Side-chain swaps in a nanobody against a peptidase M15A protein

Target, a peptidase M15A C-terminal domain-containing protein from Actinomycetes: MTAEAAEDFSQASLFIRSCSFAETHFGLNVNECNAPGAPARWGPVTPGAHSPNSFHYRGRAADLVGSEADMQRFVRWAIDTHLGELAELIHNPGGSVDSGHRVPPSFWGSAWGRHKGHVHFAI

Starting nanobody: DVQLVESGGGLVQPGGSLRLSCAASGRTDSIILMGWFRQAPGKAREFVVAITFFGRTNDAVSLEGRFTISRDNAKNTVYLQINSLRPEDTAVYYCASGTSAGALEDYGEDDFDYWGQGTLVTVSS

Backbone model:
Amino acid sequence: MTAEAAEDFSQASLFIRSCSFAETHFGLNVNECNAPGAPARWGPVTPGAHSPNSFHYRGRAADLVGSEADMQRFVRWAIDTHLGELAELIHNPGGSVDSGHRVPPSFWGSAWGRHKGHVHFAI
Amino acid sequence: DVQLVESGGGLVQPGGSLRLSCAASGRTDSIILMGWFRQAPGKAREFVVAITFFGRTNDAVSLEGRFTISRDNAKNTVYLQINSLRPEDTAVYYCASGTSAGALEDYGEDDFDYWGQGTLVTVSS
Repeated sequence: MTAEAAEDFSQASLFIRSCSFAETHFGLNVNECNAPGAPARWGPVTPGAHSPNSFHYRGRAADLVGSEADMQRFVRWAIDTHLGELAELIHNPGGSVDSGHRVPPSFWGSAWGRHKGHVHFAI
Repeated sequence: DVQLVESGGGLVQPGGSLRLSCAASGRTDSIILMGWFRQAPGKAREFVVAITFFGRTNDAVSLEGRFTISRDNAKNTVYLQINSLRPEDTAVYYCASGTSAGALEDYGEDDFDYWGQGTLVTVSS
């Protein structure tokens, strides 16, 4: 991605800025996100792909996809810089957070295995 | 094992509000998830709202944000605040607890291990 293609999100919410940072600095694709202020390329949120109460449908979540190394670098960055702001952050094996607290894989039960191919991210 | 006791049910008028309580005892150190369900006469029990040990909440979208869960860790108690009550909110409300938050935002009965006996809320028609 080139600098001339980047949008200016400097006045956007932390969630939008973090998704933009994932895209521009970590090379991750941002998917399943239609939060207020999100560009169209991050969407749509796929009907039926998530449970009915999912934060994806409430405009609070995104799925981040890329190389395993880049996903883990994003997870480390998010935990190191924004731990207290995270509602959900889940990536197997990169780590996870609930409500600003790092939690072990057992916290999620069987859902831990379902988060190997992406980072689930919500503020 | 965990024991859960609900209280605060009763008769209320449409448009009113009510606060239910659920006190947990026993092996409360195992609790990762607390939630509320309700069962109207002749209907399946349905999810209302849940809260994780660290405070993340998720409510059923169909309830339009009228139901709010909170907790008091010092008392091992969770509360359900019900606002803008409607006759269709008439139900037995059940407190439940679980040992994981794996359903993330969409909890069903299988995500909870222990259940209270329920408290009746009646909204006059």

The site includes the target's mostly polar S51–R58 stretch, its acidic E88 and D98, and a hydrophobic surface around its V103, F107 and W108. Numbering is sequential along each chain, not by an antibody scheme, and residues below are the nanobody's unless marked as the target's. All structures and binding changes come from computer prediction rather than laboratory measurement.

The baseline is the best design so far, initially the starting nanobody.

1. Problem: What does F54L/R56K do in CDR2? Solution: The variant is predicted to bind more weakly. In the baseline, F54 rests against target H101, V103 and F107, while R56 forms salt bridges with target E88 and D98. The variant cannot be placed reliably, and either the lost ring or the reshaped positive group could be responsible.

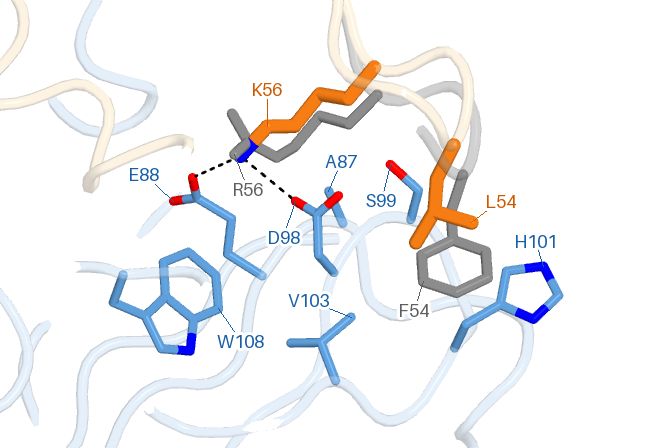
F54L/R56K near target E88, D98, H101 and V103, with old side chains gray, new ones orange and target residues blue. Only one of the repeated predictions is pictured each time, with dashes for its possible hydrogen bonds; the discussion ignores those that don't recur across predictions.

2. Problem: How does L104R fare in CDR3? Solution: It is predicted to bind more weakly. L104 lies against target I90 and W108. The new arrangement is uncertain, but these hydrophobic neighbors probably suit leucine better than a charged side chain.

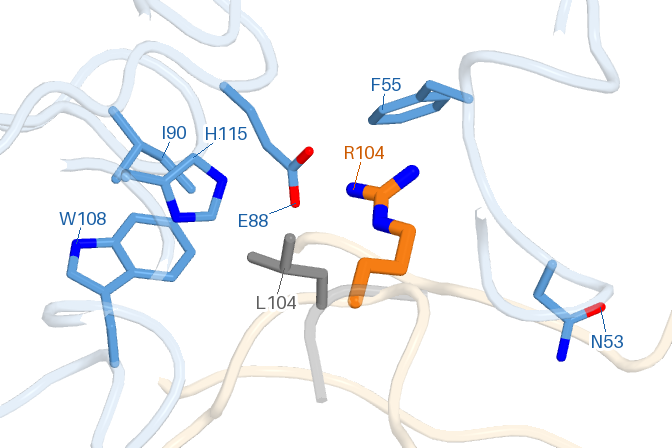
L104R beside target I90, W108 and H115.

3. Problem: What follows from F54Y in CDR2? Solution: This design is predicted to bind more tightly and becomes the baseline. Tyrosine keeps an aromatic ring against target H101, V103 and F107. Its partners are unchanged, so the contacts do not explain the benefit of the added hydroxyl.

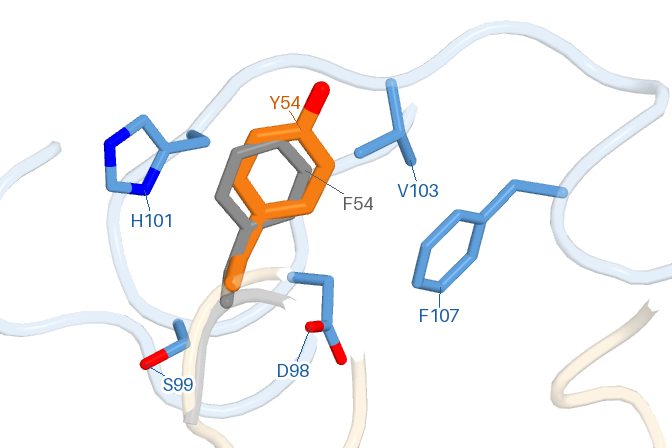
F54Y with target H101, V103 and F107.

4. Problem: What happens with I32V/L104W/E105D/D106R, spanning CDR1 and CDR3? Solution: The nanobody is predicted to bind far more weakly. Beforehand, I32 touches target F107, L104 meets target I90 and W108, E105 lies against target S54, F55 and E88, and D106 hydrogen-bonds to target N53. No dependable structure emerges afterward. Bulk at 104 or charge reversal at 106 might interfere, but no swap is isolated.

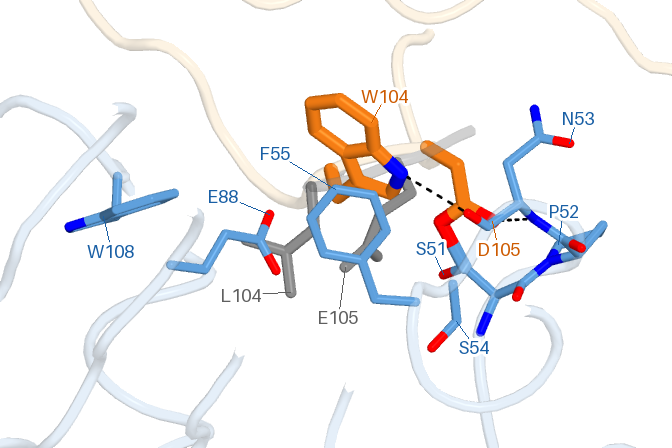
L104W and E105D among target S54, F55, E88 and W108.

5. Problem: How does G55D in CDR2 affect binding? Solution: The variant is predicted to bind much more weakly. G55 only grazes target S99, and the altered complex is too uncertain to interpret. The loop may need glycine's small size or backbone freedom.

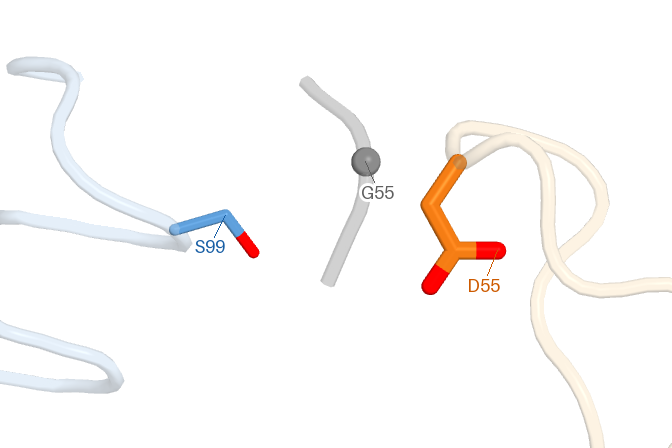
G55D next to target S99.

6. Problem: What does A101V/A103S do in CDR3? Solution: The result is predicted to bind more tightly, and both swaps are kept. V101 retains alanine's backbone-to-backbone hydrogen bond with target F107 and its packing against target F107 and W108, perhaps filling that space better. Position 103 has no consistent partner before or after. Elsewhere, N58 gains hydrogen bonds to target R58 and the target N53 backbone, and L104 reaches target H115. Neither swap can take sole credit.

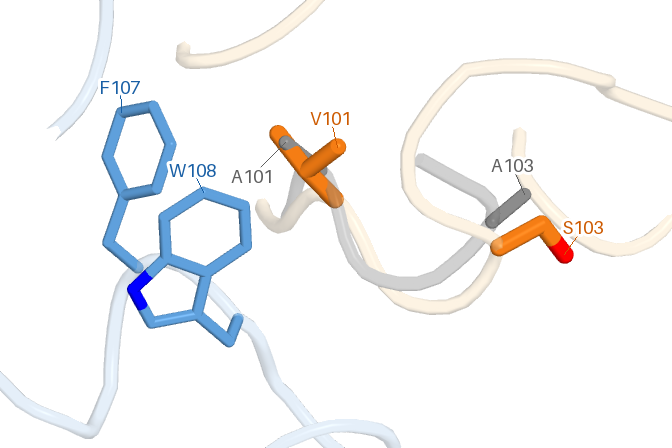
A101V/A103S with target F107 and W108.

7. Problem: What is the effect of D106P in CDR3? Solution: On this baseline, it is predicted to bind far more weakly. D106 sits along target S51, P52 and N53, hydrogen-bonding to the serine and asparagine. Proline's side chain cannot make such bonds, which may matter in the loop's present setting, although no reliable model shows the consequences.

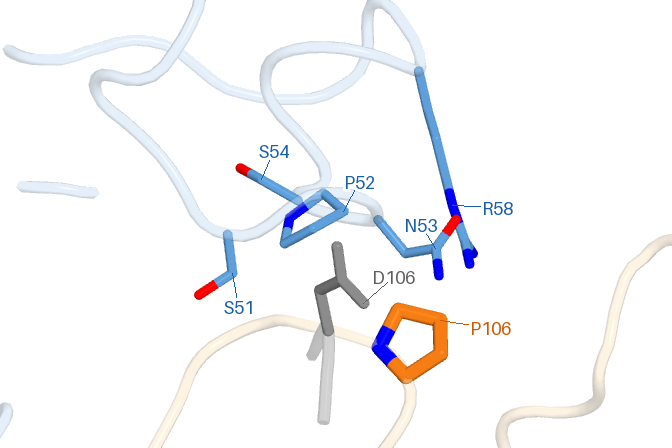
D106P beside target S51, P52, N53 and R58.

8. Problem: How does V101L in CDR3 compare with the baseline? Solution: It is predicted to bind much more weakly. V101 fits against target F107 and W108 while bonded to the target backbone. The variant's placement is unclear, but leucine may be too long to preserve that close approach.

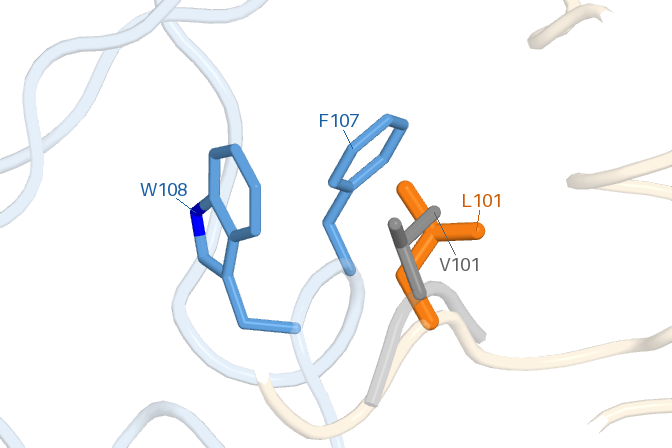
V101L, overlaid on the earlier design's pose, near target F107 and W108.

9. Problem: What comes of Y54L in CDR2? Solution: This variant is predicted to bind far more weakly. Y54 lies against target H101, V103 and F107, whereas leucine yields no trustworthy arrangement. Hydrophobicity alone apparently cannot replace a broad, flat ring.

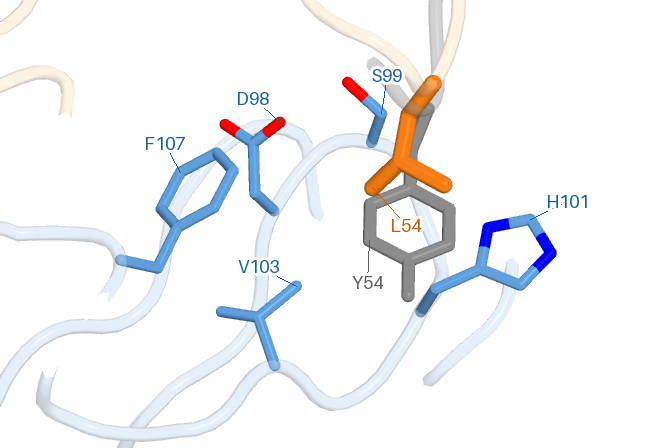
Y54L facing target H101, V103 and F107.

10. Problem: What about Y54R at the same position? Solution: It too is predicted to bind much more weakly. Arginine replaces the ring beside target H101, V103 and F107 with a flexible, charged chain whose contacts cannot be assigned. Together, the swaps at 54 suggest a preference for aromatic residues.

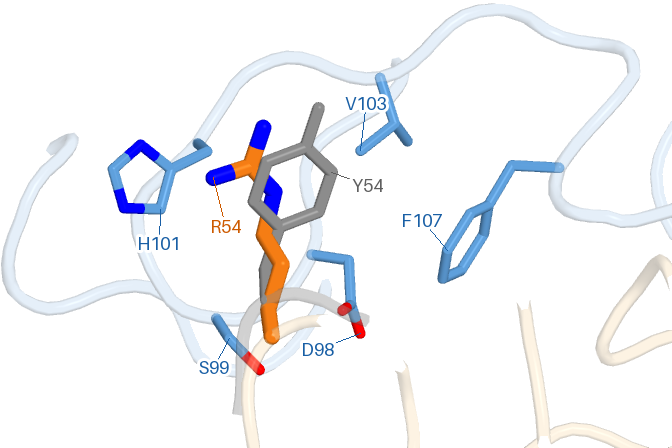
Y54R alongside target H101, V103 and F107.

11. Problem: How does I32V/D59E/S100A/G102N, across all three CDRs, fare? Solution: It is predicted to bind more tightly and becomes the baseline. V32 still touches target F107, and A100, like serine, only skims target S106–G109. E59 gives up aspartate's salt bridge and backbone hydrogen bond to target R58, its backbone bonding to target N53 instead. N102 keeps a backbone bond to target R114 and adds hydrogen bonds to target S110. These may help, but the swaps arrive together and contacts also shift at R56, N58 and E105.

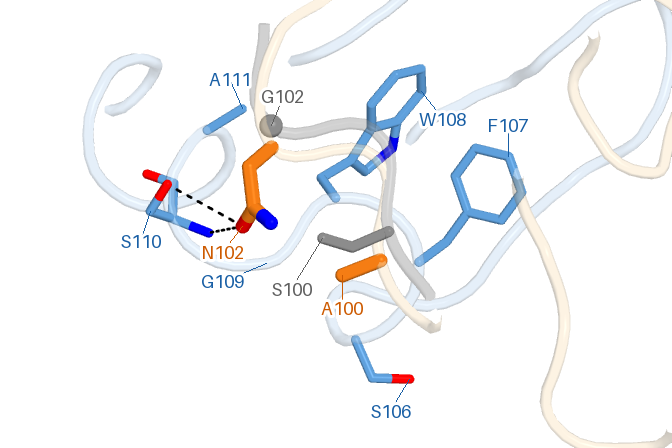
S100A and G102N along target S106 through A111.

12. Problem: What does R56Y do in CDR2? Solution: The design is predicted to bind far more weakly. R56 pairs with target E88 and D98, and its backbone hydrogen-bonds to target S99. The new binding geometry is unresolved, but losing a positive charge beside two acids is a likely cause.

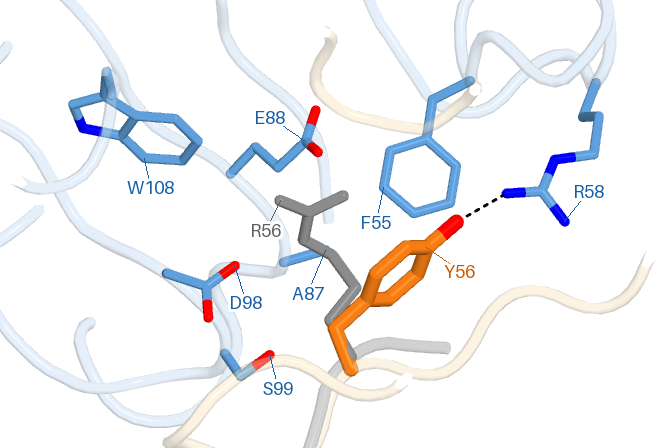
R56Y near target E88, D98 and S99.

13. Problem: And what does R56I do there? Solution: This version is predicted to bind more weakly. Isoleucine settles against target F55, A87 and S99, but both salt bridges disappear. Y54 gains backbone bonds to target D98 and S99 while losing contact with target F107, and T52 and L104 also lose packing. The new contacts seem insufficient to replace charge pairing.

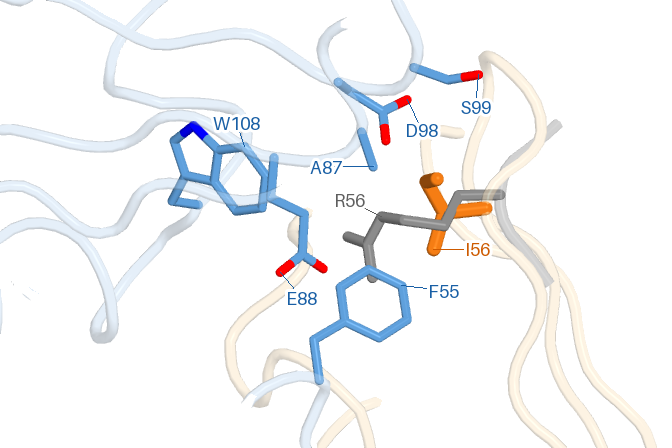
R56I among target F55, A87, E88, D98 and S99.

14. Problem: What follows from G98A in CDR3? Solution: Predicted binding is about the same, and the baseline stays. Neither residue has a steady target partner, so the extra methyl group probably matters little to the interface.

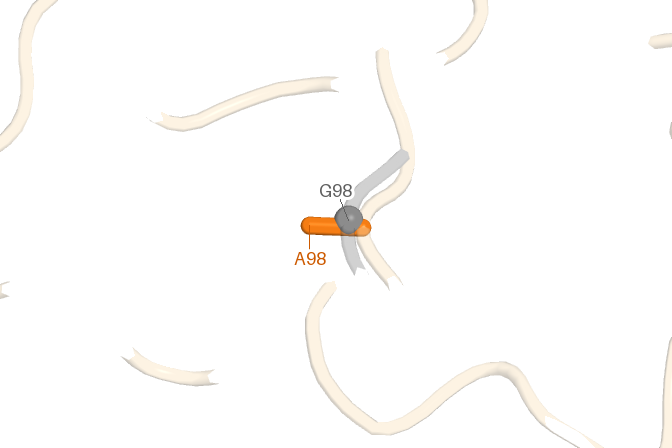
G98A, with no target residue close enough to draw.

15. Problem: How does E105D in CDR3 fare alone? Solution: It is predicted to bind about as tightly and is not adopted. Aspartate preserves the backbone bond to target N53 and packing along target N53, S54 and F55. It no longer touches target E88 but remains near that like charge, so any repulsion may persist.

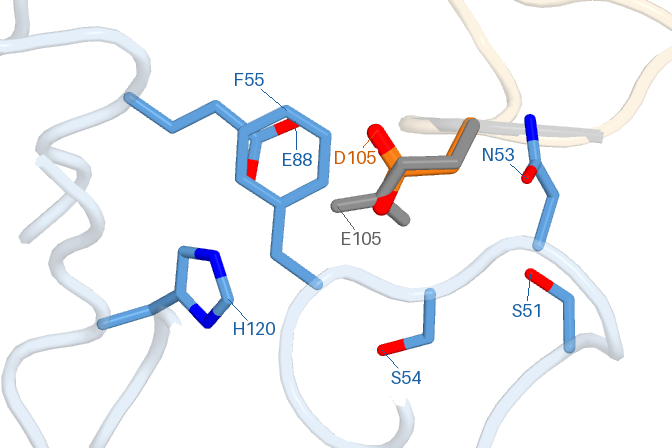
E105D with target N53, S54, F55 and E88.

16. Problem: What does D106P do on the current baseline? Solution: Here it is predicted to bind more tightly and is kept. Aspartate's contacts with target S51, P52 and N53 give way to a backbone hydrogen bond to target N53. R56 regains packing against target F55 and A87, the E59 backbone switches from target N53 to target R58, and L104 leaves target I90. Since this swap loses in trial 7, the changes from trial 11 may let the loop benefit from proline's rigidity.

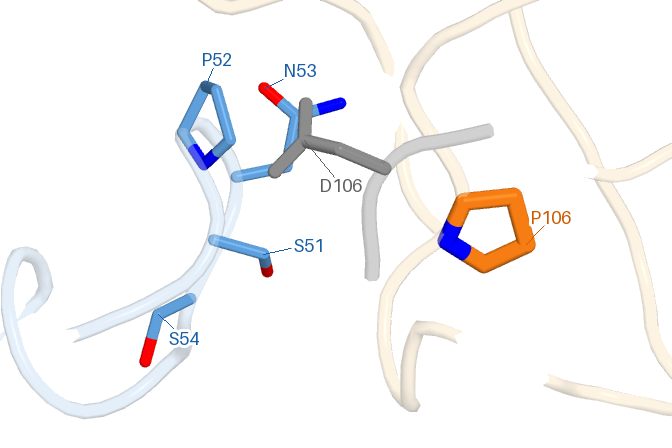
D106P beside target S51, P52, N53 and S54.

17. Problem: What happens with G55T/R56F/N58L/L104R in CDR2 and CDR3? Solution: The combination is predicted to bind much more weakly. In the baseline, G55 brushes target S99, N58 brushes target N53, R56 bridges target E88 and D98, and L104 meets target W108, H115 and H120. The variant has no credible placement. Earlier losses at 55, 56 and 104 suggest several causes that cannot be separated here.

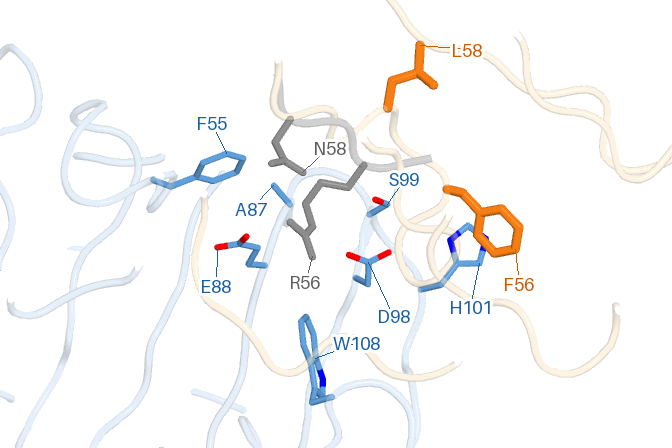
R56F and N58L, overlaid on the earlier design's pose, near target F55, A87, E88 and D98.

The best design comes from trial 16, carries I32V/F54Y/D59E/S100A/A101V/G102N/A103S/D106P, and is predicted to bind far more tightly than the start, with a confidently modelled interface.

Final nanobody: DVQLVESGGGLVQPGGSLRLSCAASGRTDSIVLMGWFRQAPGKAREFVVAITFYGRTNEAVSLEGRFTISRDNAKNTVYLQINSLRPEDTAVYYCASGTAVNSLEPYGEDDFDYWGQGTLVTVSS

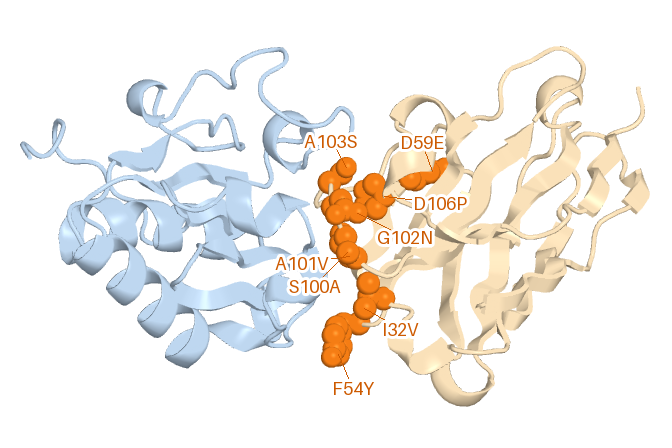
The final complex, with the target pale blue, the nanobody pale orange and side chains that differ from the start as orange spheres.

In CDR2, the predictions favor an aromatic residue at 54, preferably tyrosine, against target H101, V103 and F107. They also favor glycine at 55 and arginine at 56, which pairs with target E88 and D98, while T52 supplies another hydrogen bond to target D98.

In CDR3, they favor a compact hydrophobic residue at 101, bonded to the target F107 backbone, and leucine at 104 against target W108. Asparagine at 102 offers hydrogen bonds to target S110, though its benefit is never tested alone. Either acidic residue serves at 105.

The predictions argue against losing the ring at 54 or the charge at 56, and against aspartate at 55, leucine at 101 or arginine at 104. Proline at 106 is favored only once I32V/D59E/S100A/G102N is present, so it should be judged together with the rest of the binder.